# Fitting a nanobody to a greasy patch among acids

How does a binder cover oily side chains when charged ones sit right beside them? Hydrophobic groups favor burial, while carboxylates give up their water reluctantly unless offered a polar partner. This site on ketohydroxyglutarate aldolase from Saccharopolyspora rectivirgula has both, with valines, leucines and an isoleucine lying among aspartates and a glutamate.

Target sequence (possibly one domain of the enzyme): MSDRVTVVVDDAQLDRIDELADRLRDAGMQVEQVLGGIGVITGVLPRERRAEVSAVVGVAGVEEERSLSLPPPDADVQ

Starting nanobody: QVQLVESGGGLVQAGGSLRLSCAASGYTSGIVRMGWYRQAPGKERELVAGIILLLNITYYADSVKGRFTISRDNAKNTVYLQMNSLKPEDTAVYYCAARELLASRPAYWGQGTQVTVSS

Computed backbone of the complex, before any changes:
């Protein structure tokens, strides 16, 4: 099962965002866009690889896109 | 030409709470990210929490997840950091930072506000 995700790039790694994108690909992410201006990398990520991607140096966070228009995400879903 | 002013720091006992504010003024319409960083004596400055304004995506350092919440006031150019369950290791100068869309431009930084957590 794969989800669309937005990876938030750590501010200190913005000038090396292409290197981060390569590391994310190596970790199993299908990278679709690298948006250096706002500091995000978007793409598709197998659910079982979420923890590995979150641990990559330069990743400040990983956000799933499925609940973007809802009130704050339901905490009991994780 | 953006100015950032932090407020809300102080002395608090462990387990307590503080709310930091960062007011942005000047040409703020181009700001796309804002965040909080902290620096303890003898240590490097580290990320605490941030927000990507256009996407409304928040992110946190692992050491503060579940205890700190970043938020923004849509009516004002202000972001907040609600700090709960404070620990002595949270003691640091807390800085607000903001970035414009063009990544080659340096970030704007506030002057910092001291947070001291006593045991």
């Amino acid at each position: 099962m794969s989800d669309r995700v937005t990876v938030v790039v750590d501010d200190a790694q913005l000038d090396r965002i292409d290197e981060l994108a390569d590391r994310l690909r190596d970790a199993g992410m299908q990278v679709e866009q690298v948006l250096g201006g706002i500091g995000v990398i978007t793409g598709v990520l197998p659910r079982e690889r979420r923890a590995e991607v979150s641990a990559v140096v330069g990743v400040a966070g990983v956000e799933e896109e499925r609940s973007l228009s809802l009130p704050p995400p339901d905490a009991d879903v994780q | 030409q953006v100015q950032l002013v932090e407020s809300g720091g102080g002395l608090v006992q462990a387990g307590g709470s503080l709310r930091l504010s960062c007011a942005a003024s000047g040409y703020t319409s181009g700001i796309v990210r804002m965040g909080w960083y902290r620096q303890a004596p003898g240590k490097e400055r580290e990320l605490v929490a941030g927000i990507i304004l256009l996407l409304n995506i928040t992110y946190y350092a692992d050491s503060v997840k579940g205890r700190f919440t970043i938020s923004r006031d849509n009516a004002k150019n202000t972001v907040y950091l609600q700090m709960n369950s404070l620990k002595p290791e949270d003691t640091a100068v807390y800085y607000c930072a903001a970035r414009e869309l063009l990544a080659s431009r340096p970030a704007y930084w506030g002057q910092g506000t001291q947070v001291t957590v006593s045991s």

The structures and binding effects here are a prediction model's presumably reasonable guesses, and none has been measured. Numbering runs sequentially along each chain, without an antibody scheme. Edits are always to the binder, and target residues are labelled as such. Each variant is built on the reference, the best design so far, and compared with it.

## 1. Ile52Val, Ser104Ile

With Ile52Val and Ser104Ile, the binder may well hold the target about as before. In CDR2, the smaller valine keeps isoleucine's contact with target Val8 and adds target Val40. Position 104, in CDR3, finds no lasting partner as either residue. The starting design remains the reference.

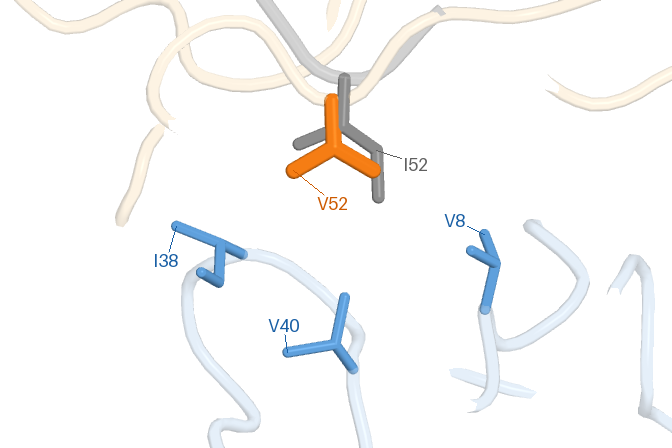
Ile52Val beside target Val8, Ile38 and Val40, with the old side chain gray, the new one orange and the target's residues blue. Dashes in these pictures mark polar contacts in a single prediction; the text goes by what most predictions agree on, which may be fewer bonds.

## 2. Leu101Tyr, Leu102Glu, Ser104Ile

Leu101Tyr, Leu102Glu and Ser104Ile go in together, and predicted binding rises. Tyr101 extends leucine's contact with target Gly37 to target Ile38. Previously unengaged, position 102 now makes a backbone-to-backbone hydrogen bond with target Gly37, and Ile104 meets target Asp15. CDR3 seems to settle more fully against the surface, though no single edit can claim the gain. All three carry forward.

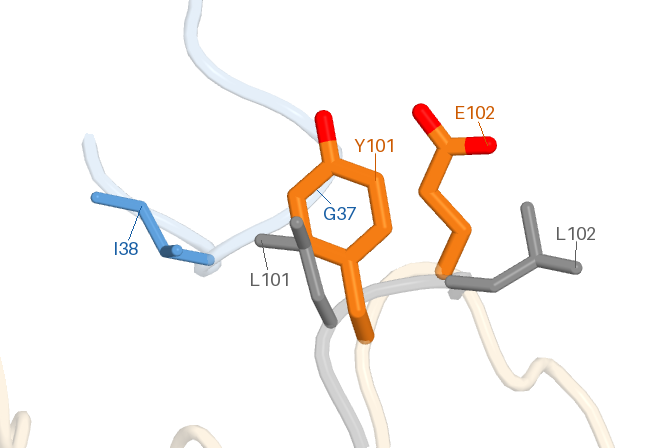
Leu101Tyr and Leu102Glu beside target Gly37 and Ile38.

## 3. Arg33Trp, Ile57Phe

For Arg33Trp with Ile57Phe, the computed verdict is strongly unfavorable. The model finds no convincing way to dock this variant. In the reference, Arg33 of CDR1 hydrogen-bonds to the backbone of target Val9 and Gly39, while Ile57 of CDR2 rests against target Thr6 and Glu63. Tryptophan cannot reproduce arginine's fan of donors, and either ring might crowd the interface. Both edits are dropped.

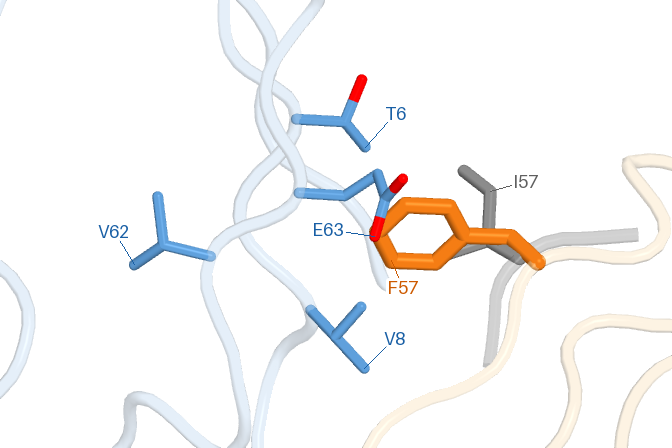
Ile57Phe laid onto the reference pose, near target Thr6, Val8, Val62 and Glu63.

## 4. Arg33Gln, Tyr59Arg, Arg99Lys, Glu102Gln

The combination of Arg33Gln, Tyr59Arg, Arg99Lys and Glu102Gln severely compromises predicted affinity. With no reliable pose, only the old contacts offer clues. Glutamine shortens the side chain that reached the target backbone from position 33. Position 59 in CDR2 becomes charged beside target Val8 and Ala60, and lysine replaces the CDR3 arginine that paired with target Asp11. Glu102 bonded through its backbone, making it a less obvious suspect. The reference stands.

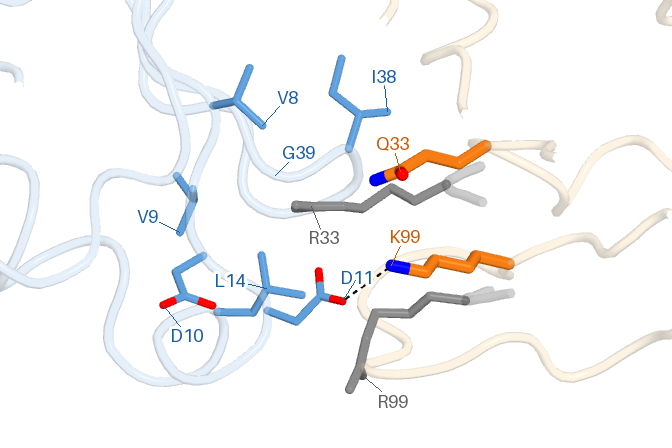
Arg33Gln and Arg99Lys with nearby target residues, including Val9, Asp11, Leu14 and Gly39.

## 5. Tyr59Glu

With Tyr59Glu alone, the binder is expected to bind far less avidly. No credible complex emerges. Tyrosine covered target Val8 and Ala60, and glutamate probably fails twice over, removing a broad nonpolar face and bringing negative charge to an already acidic site. Tyr59 stays.

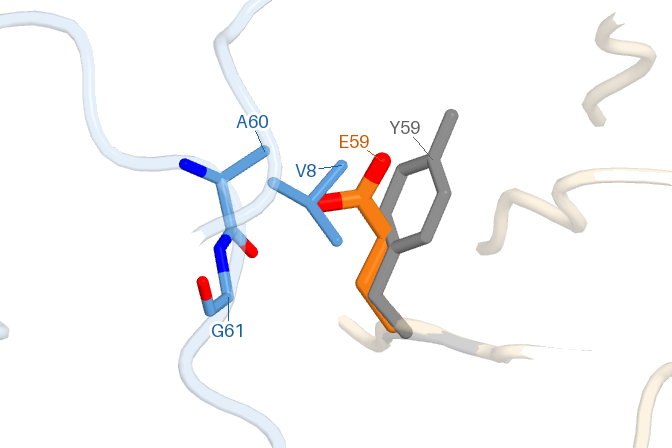
Tyr59Glu laid onto the reference pose, beside target Val8, Ala60 and Gly61.

## 6. Ser29Phe, Val32Ala, Ile52Val, Pro106Lys

Next come Ser29Phe, Val32Ala, Ile52Val and Pro106Lys, and binding improves in the model. Ala32 in CDR1 keeps valine's contact with target Ile38. Where Ile52 touched only target Val40 in the current reference, Val52 also reaches target Val8 and Ile38. Positions 29 and 106 make no steady contact before or after.

Elsewhere, Arg33 gains a salt bridge and framework Tyr37 a hydrogen bond, both to target Asp11. Ile104 reaches target Leu14, while Tyr101 loses target Gly37. Smaller side chains may allow closer seating, but the edits cannot be separated. This becomes the reference.

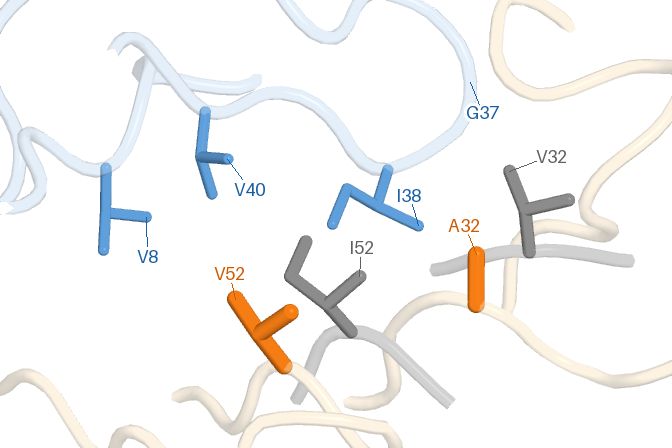
Ile52Val and Val32Ala around target Val8, Gly37, Ile38 and Val40.

## 7. Arg105Thr

The model's call on Arg105Thr is favorable. This CDR3 arginine touched target Asp15 without forming a steady salt bridge. Threonine keeps that contact and adds target Leu14. A compact side chain with both a methyl and a hydroxyl plausibly suits this border between oily and charged surface. The edit is kept.

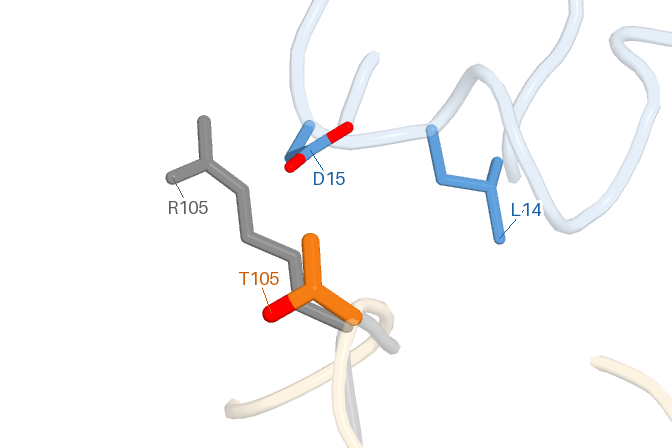
Arg105Thr beside target Leu14 and Asp15.

## 8. Ala32Met, Arg99Tyr

Together, Ala32Met and Arg99Tyr sharply reduce predicted affinity. The model cannot place the binder with confidence. Methionine needs much more room than alanine against target Ile38. Tyrosine might preserve Arg99's contact with target Leu14, but cannot form its salt bridge to target Asp11. Either could be responsible, and neither is kept.

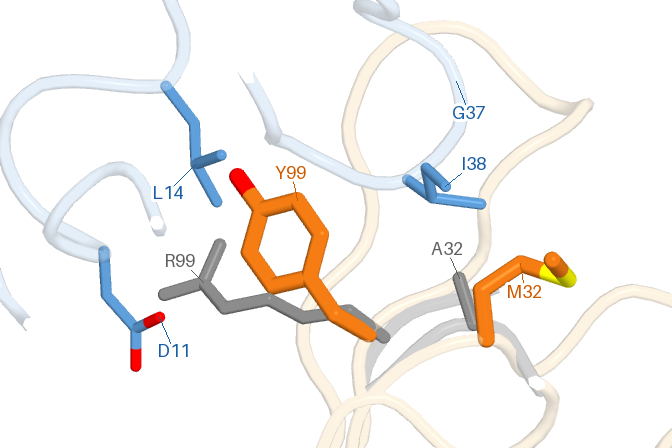
Arg99Tyr and Ala32Met laid onto the reference pose, near target Asp11, Leu14, Gly37 and Ile38.

## 9. Val52Ala

With Val52Ala, the binder is likely, by the model, to bind much more weakly. Valine touched target Val8, Ile38 and Val40, and alanine holds none of them. Ala32 and CDR2's Leu55 also lose target Ile38. Removing just two methyl groups apparently hollows out a hydrophobic cluster and loosens its neighbors. Val52 stays.

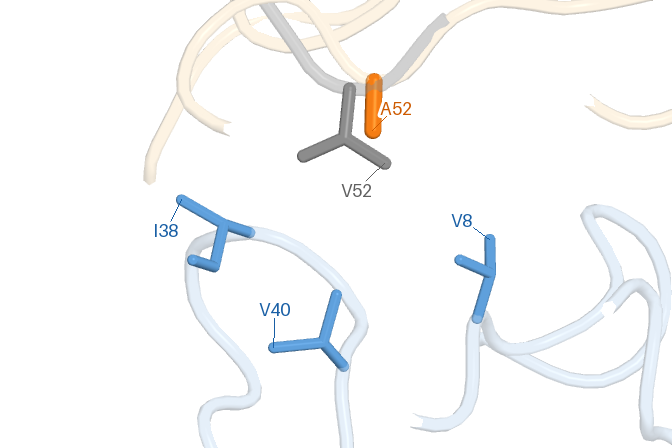
Val52Ala facing target Val8, Ile38 and Val40.

## 10. Ala32Asp, Thr105Ala

Ala32Asp is tried with Thr105Ala, and modelled binding drops steeply. No dependable pose remains. Aspartate would put a carboxylate against target Ile38, where shedding water should be costly, and alanine trims the side chain that met target Leu14 and Asp15. The reference is unchanged.

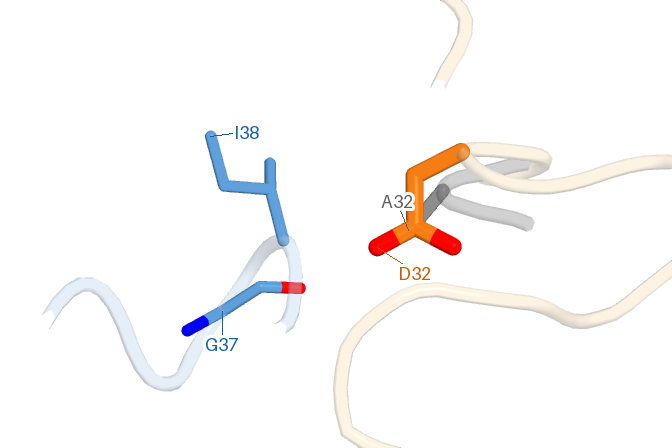
Ala32Asp beside target Gly37 and Ile38.

## 11. Ala32Gly, Tyr59Leu, Tyr101Asp, Thr105Gly

The prediction for Ala32Gly, Tyr59Leu, Tyr101Asp and Thr105Gly is heavily unfavorable. The binder's placement becomes uncertain. Positions 32 and 101 had touched target Ile38, position 59 target Val8 and Ala60, and position 105 target Leu14 and Asp15. Every replacement is smaller, so widespread loss of packing is a reasonable explanation. None carries forward.

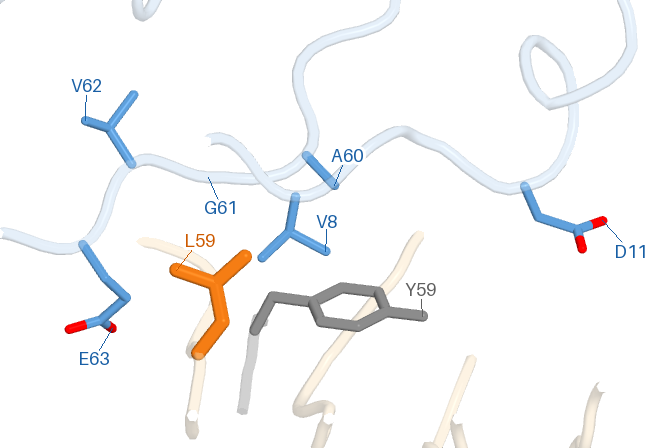
Tyr59Leu with nearby target residues, including Val8, Asp11 and Ala60.

## 12. Val52Leu, Tyr59Trp

Val52Leu and Tyr59Trp leave predicted affinity roughly intact. Tryptophan covers target Val8 and Ala60 as tyrosine did, but Leu52 retains only target Ile38. The pose shifts, with Leu55 losing target Ile38 and Val40 and Ile104 picking up target Gly37. The site seems to accommodate these larger nonpolar side chains by rearranging. With no clear gain, the reference stays.

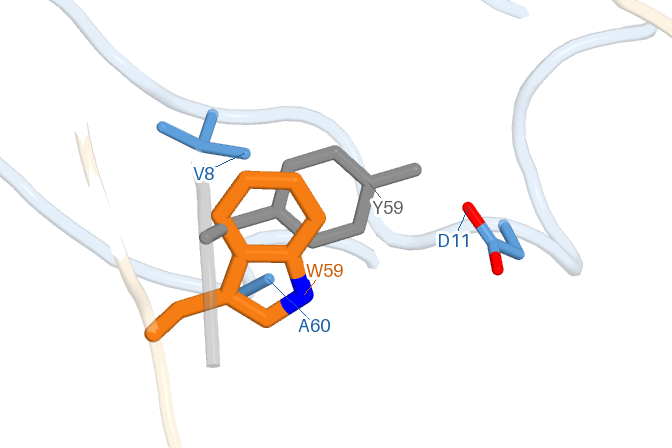
Tyr59Trp beside target Val8, Asp11 and Ala60.

## 13. Ala32Asn, Arg33Ile

With Ala32Asn and Arg33Ile, the binder is predicted to hold on far less well. The model settles on no trustworthy arrangement. Isoleucine's side chain can supply neither Arg33's hydrogen bonds to target Val9 and Gly39 nor its salt bridge to target Asp11. Asparagine meanwhile brings a polar amide to target Ile38. Both positions look chemically mismatched, and both edits are discarded.

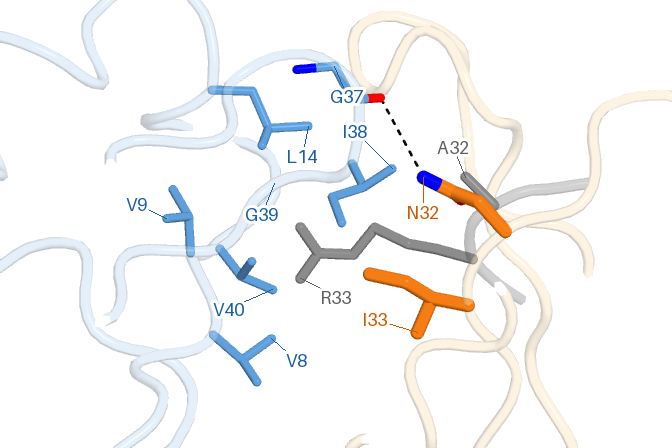
Arg33Ile and Ala32Asn among target residues including Val9, Leu14, Ile38 and Gly39.

## 14. Glu100Leu, Ala103Asn

Glu100Leu and Ala103Asn are introduced, and computed binding goes up. Neither CDR3 position steadily touches the target, before or after. Tyr59 gains contact with target Asp11, while Val52 loses target Val8, which hardly explains the result. Removing a negative charge near an acidic target might help, as might a change in loop shape. Both edits join the reference.

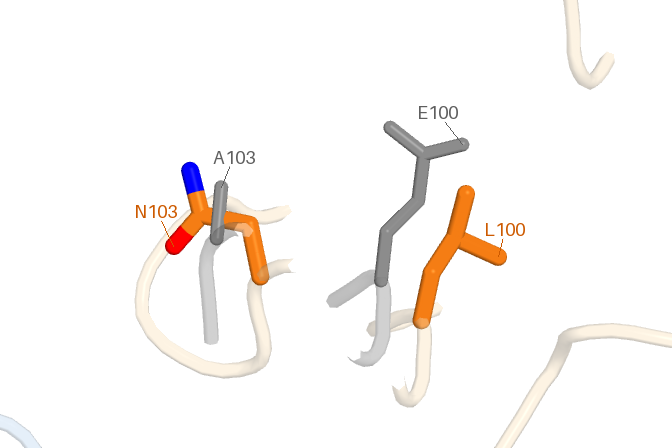
Glu100Leu and Ala103Asn, with no target residue close enough to draw.

## 15. Val52Ala, Leu55Lys, Thr58Val, Thr105Ile

Val52Ala, Leu55Lys, Thr58Val and Thr105Ile draw a strongly unfavorable prediction. No well-defined complex results. Val52 and Leu55 both covered target Ile38 and Val40, so this cluster loses bulk and acquires a charge. Thr58 had no steady partner, and Thr105 touched target Asp15. Val52Ala was damaging alone and may suffice here, leaving the others hard to judge. The reference holds.

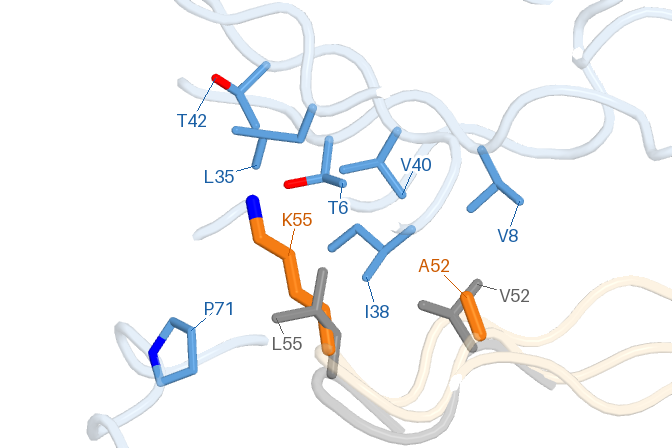
Leu55Lys and Val52Ala laid onto the reference pose, near target residues including Val8, Ile38 and Val40.

## 16. Gly30Ser, Leu100Glu, Ile104Ala

The set of Gly30Ser, Leu100Glu and Ile104Ala costs a great deal of predicted affinity. Position 30 in CDR1 stays unengaged, and the restored Glu100 only grazes target Gly37. Ala104 also meets target Gly37, giving up isoleucine's contacts with target Leu14 and Ile38. Arg33 now leans on target Ile38, and Tyr59 loses target Asp11. Lost hydrophobic cover and the returning negative charge may both contribute. The edits are dropped.

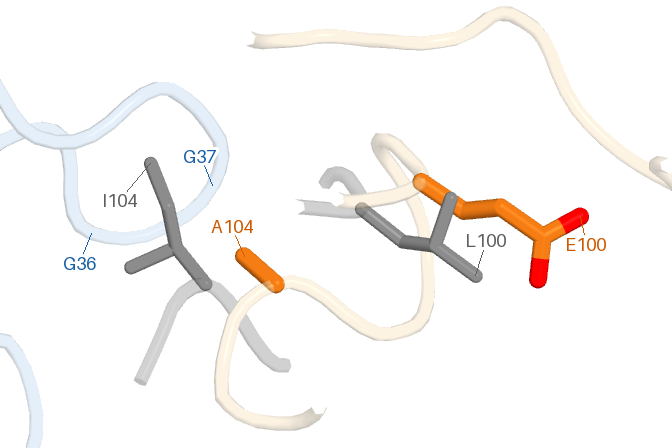
Ile104Ala and Leu100Glu near target Gly36 and Gly37, with the old binder laid onto the new pose.

## 17. Arg33Tyr, Val52Phe, Leu55Val, Tyr101Gly

With Arg33Tyr, Val52Phe, Leu55Val and Tyr101Gly, the binder is expected to be much weaker. Its position on the target is unresolved. Arg33 had bonded to target Asp11 and the backbone of target Val9, Ile38 and Gly39, a network tyrosine is unlikely to replace. The other edits remodel the cover over target Ile38, enlarging position 52, shortening 55 and removing the ring at 101. Blame cannot be divided, and the reference stays.

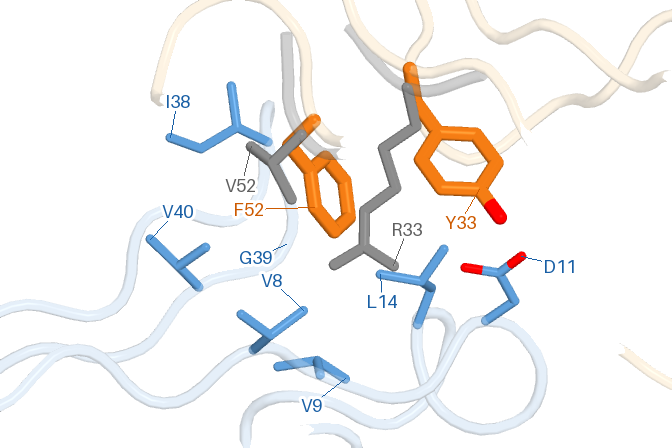
Arg33Tyr and Val52Phe laid onto the reference pose, among target residues including Val9, Asp11, Ile38 and Val40.

## 18. Ile104Met

Ile104Met is tried alone, and binding falls in the model. Methionine keeps target Leu14 and Ile38 and adds target Gly37. Val52 trades target Ile38 for target Val8, and Glu102 regains its backbone bond to target Gly37. However, Arg33 loses its hydrogen bond to target Ile38, and Tyr59 loses target Asp11. The longer, more flexible side chain may disturb the surrounding fit. Ile104 stays.

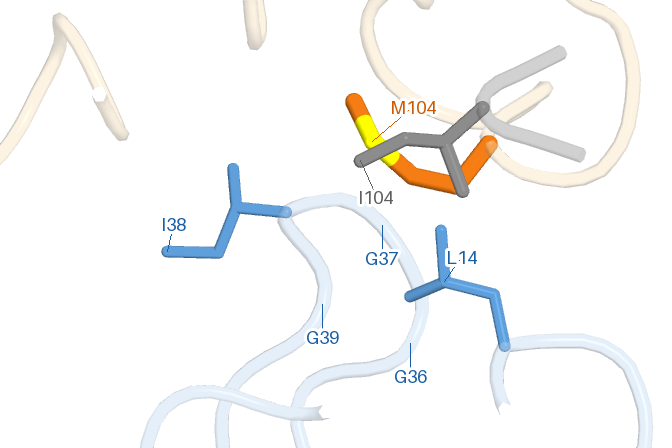
Ile104Met beside target Leu14 and the loop from Gly36 to Gly39.

## 19. Leu55Ile, Ile57Tyr

For Leu55Ile with Ile57Tyr, the computed call is unfavorable. Position 55 leaves target Ile38 and Val40 for target Leu70. Tyr57 keeps target Val8 and Glu63 but gives up target Thr6 and Leu68. Val52 also loses target Ile38 and Val40, and Tyr59 loses target Val8. The changed shapes appear to pry CDR2 off the hydrophobic patch. Neither edit is kept.

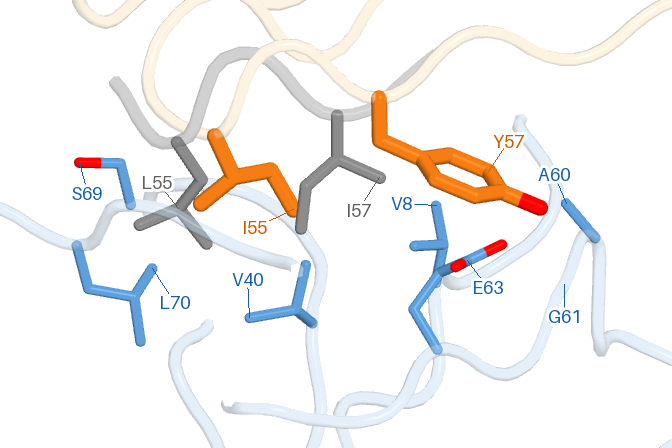
Ile57Tyr and Leu55Ile near target residues including Val8, Val40, Glu63 and Leu70.

## What this target wants

The best design is variant 14, which has a confidently modelled interface and is predicted to bind far better than the start. It carries Ser29Phe, Val32Ala, Ile52Val, Glu100Leu, Leu101Tyr, Leu102Glu, Ala103Asn, Ser104Ile, Arg105Thr and Pro106Lys.

Final sequence: QVQLVESGGGLVQAGGSLRLSCAASGYTFGIARMGWYRQAPGKERELVAGIVLLLNITYYADSVKGRFTISRDNAKNTVYLQMNSLKPEDTAVYYCAARLYENITKAYWGQGTQVTVSS

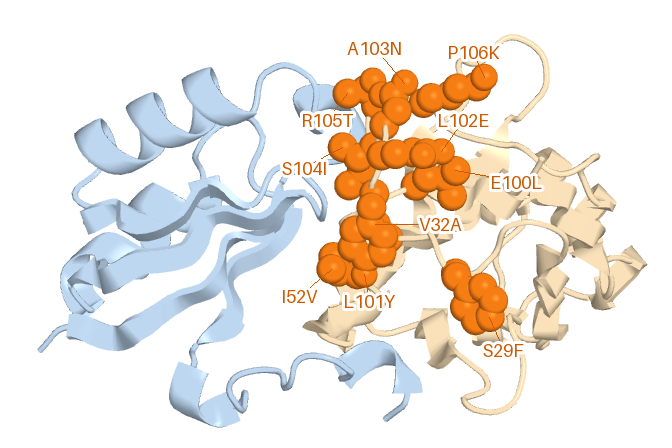
The final complex, with the target pale blue, the binder pale orange and side chains that differ from the start as orange spheres.

The predictions favor a well-fitted hydrophobic cover over target Ile38 and Val40. Val52 and Leu55 touch both, while Leu54, Tyr101 and Ile104 gather around target Ile38. Position 52 does best with a medium, branched aliphatic side chain. At 104, which also meets target Leu14, isoleucine is preferred to methionine. Alongside, Ile57 spans target Thr6, Val8, Glu63 and Leu68, and position 59 suits an aromatic ring over target Val8 and Ala60.

They also favor polar partners for target Asp11: a salt bridge from Arg33 and hydrogen bonds from Tyr37 and Tyr59. Arg33 additionally ties down the target backbone, and every variant replacing it fares badly, although always with other edits present. Arg99 ends up against target Leu14, and beside target Asp15 a compact threonine at 105 is preferred to arginine.

The clearest things to avoid, on these predictions, are shrinking position 52 to alanine and putting an acid at 59. Combined edits also caution against bulky or polar residues at 32 and against stripping nonpolar surface from CDR3.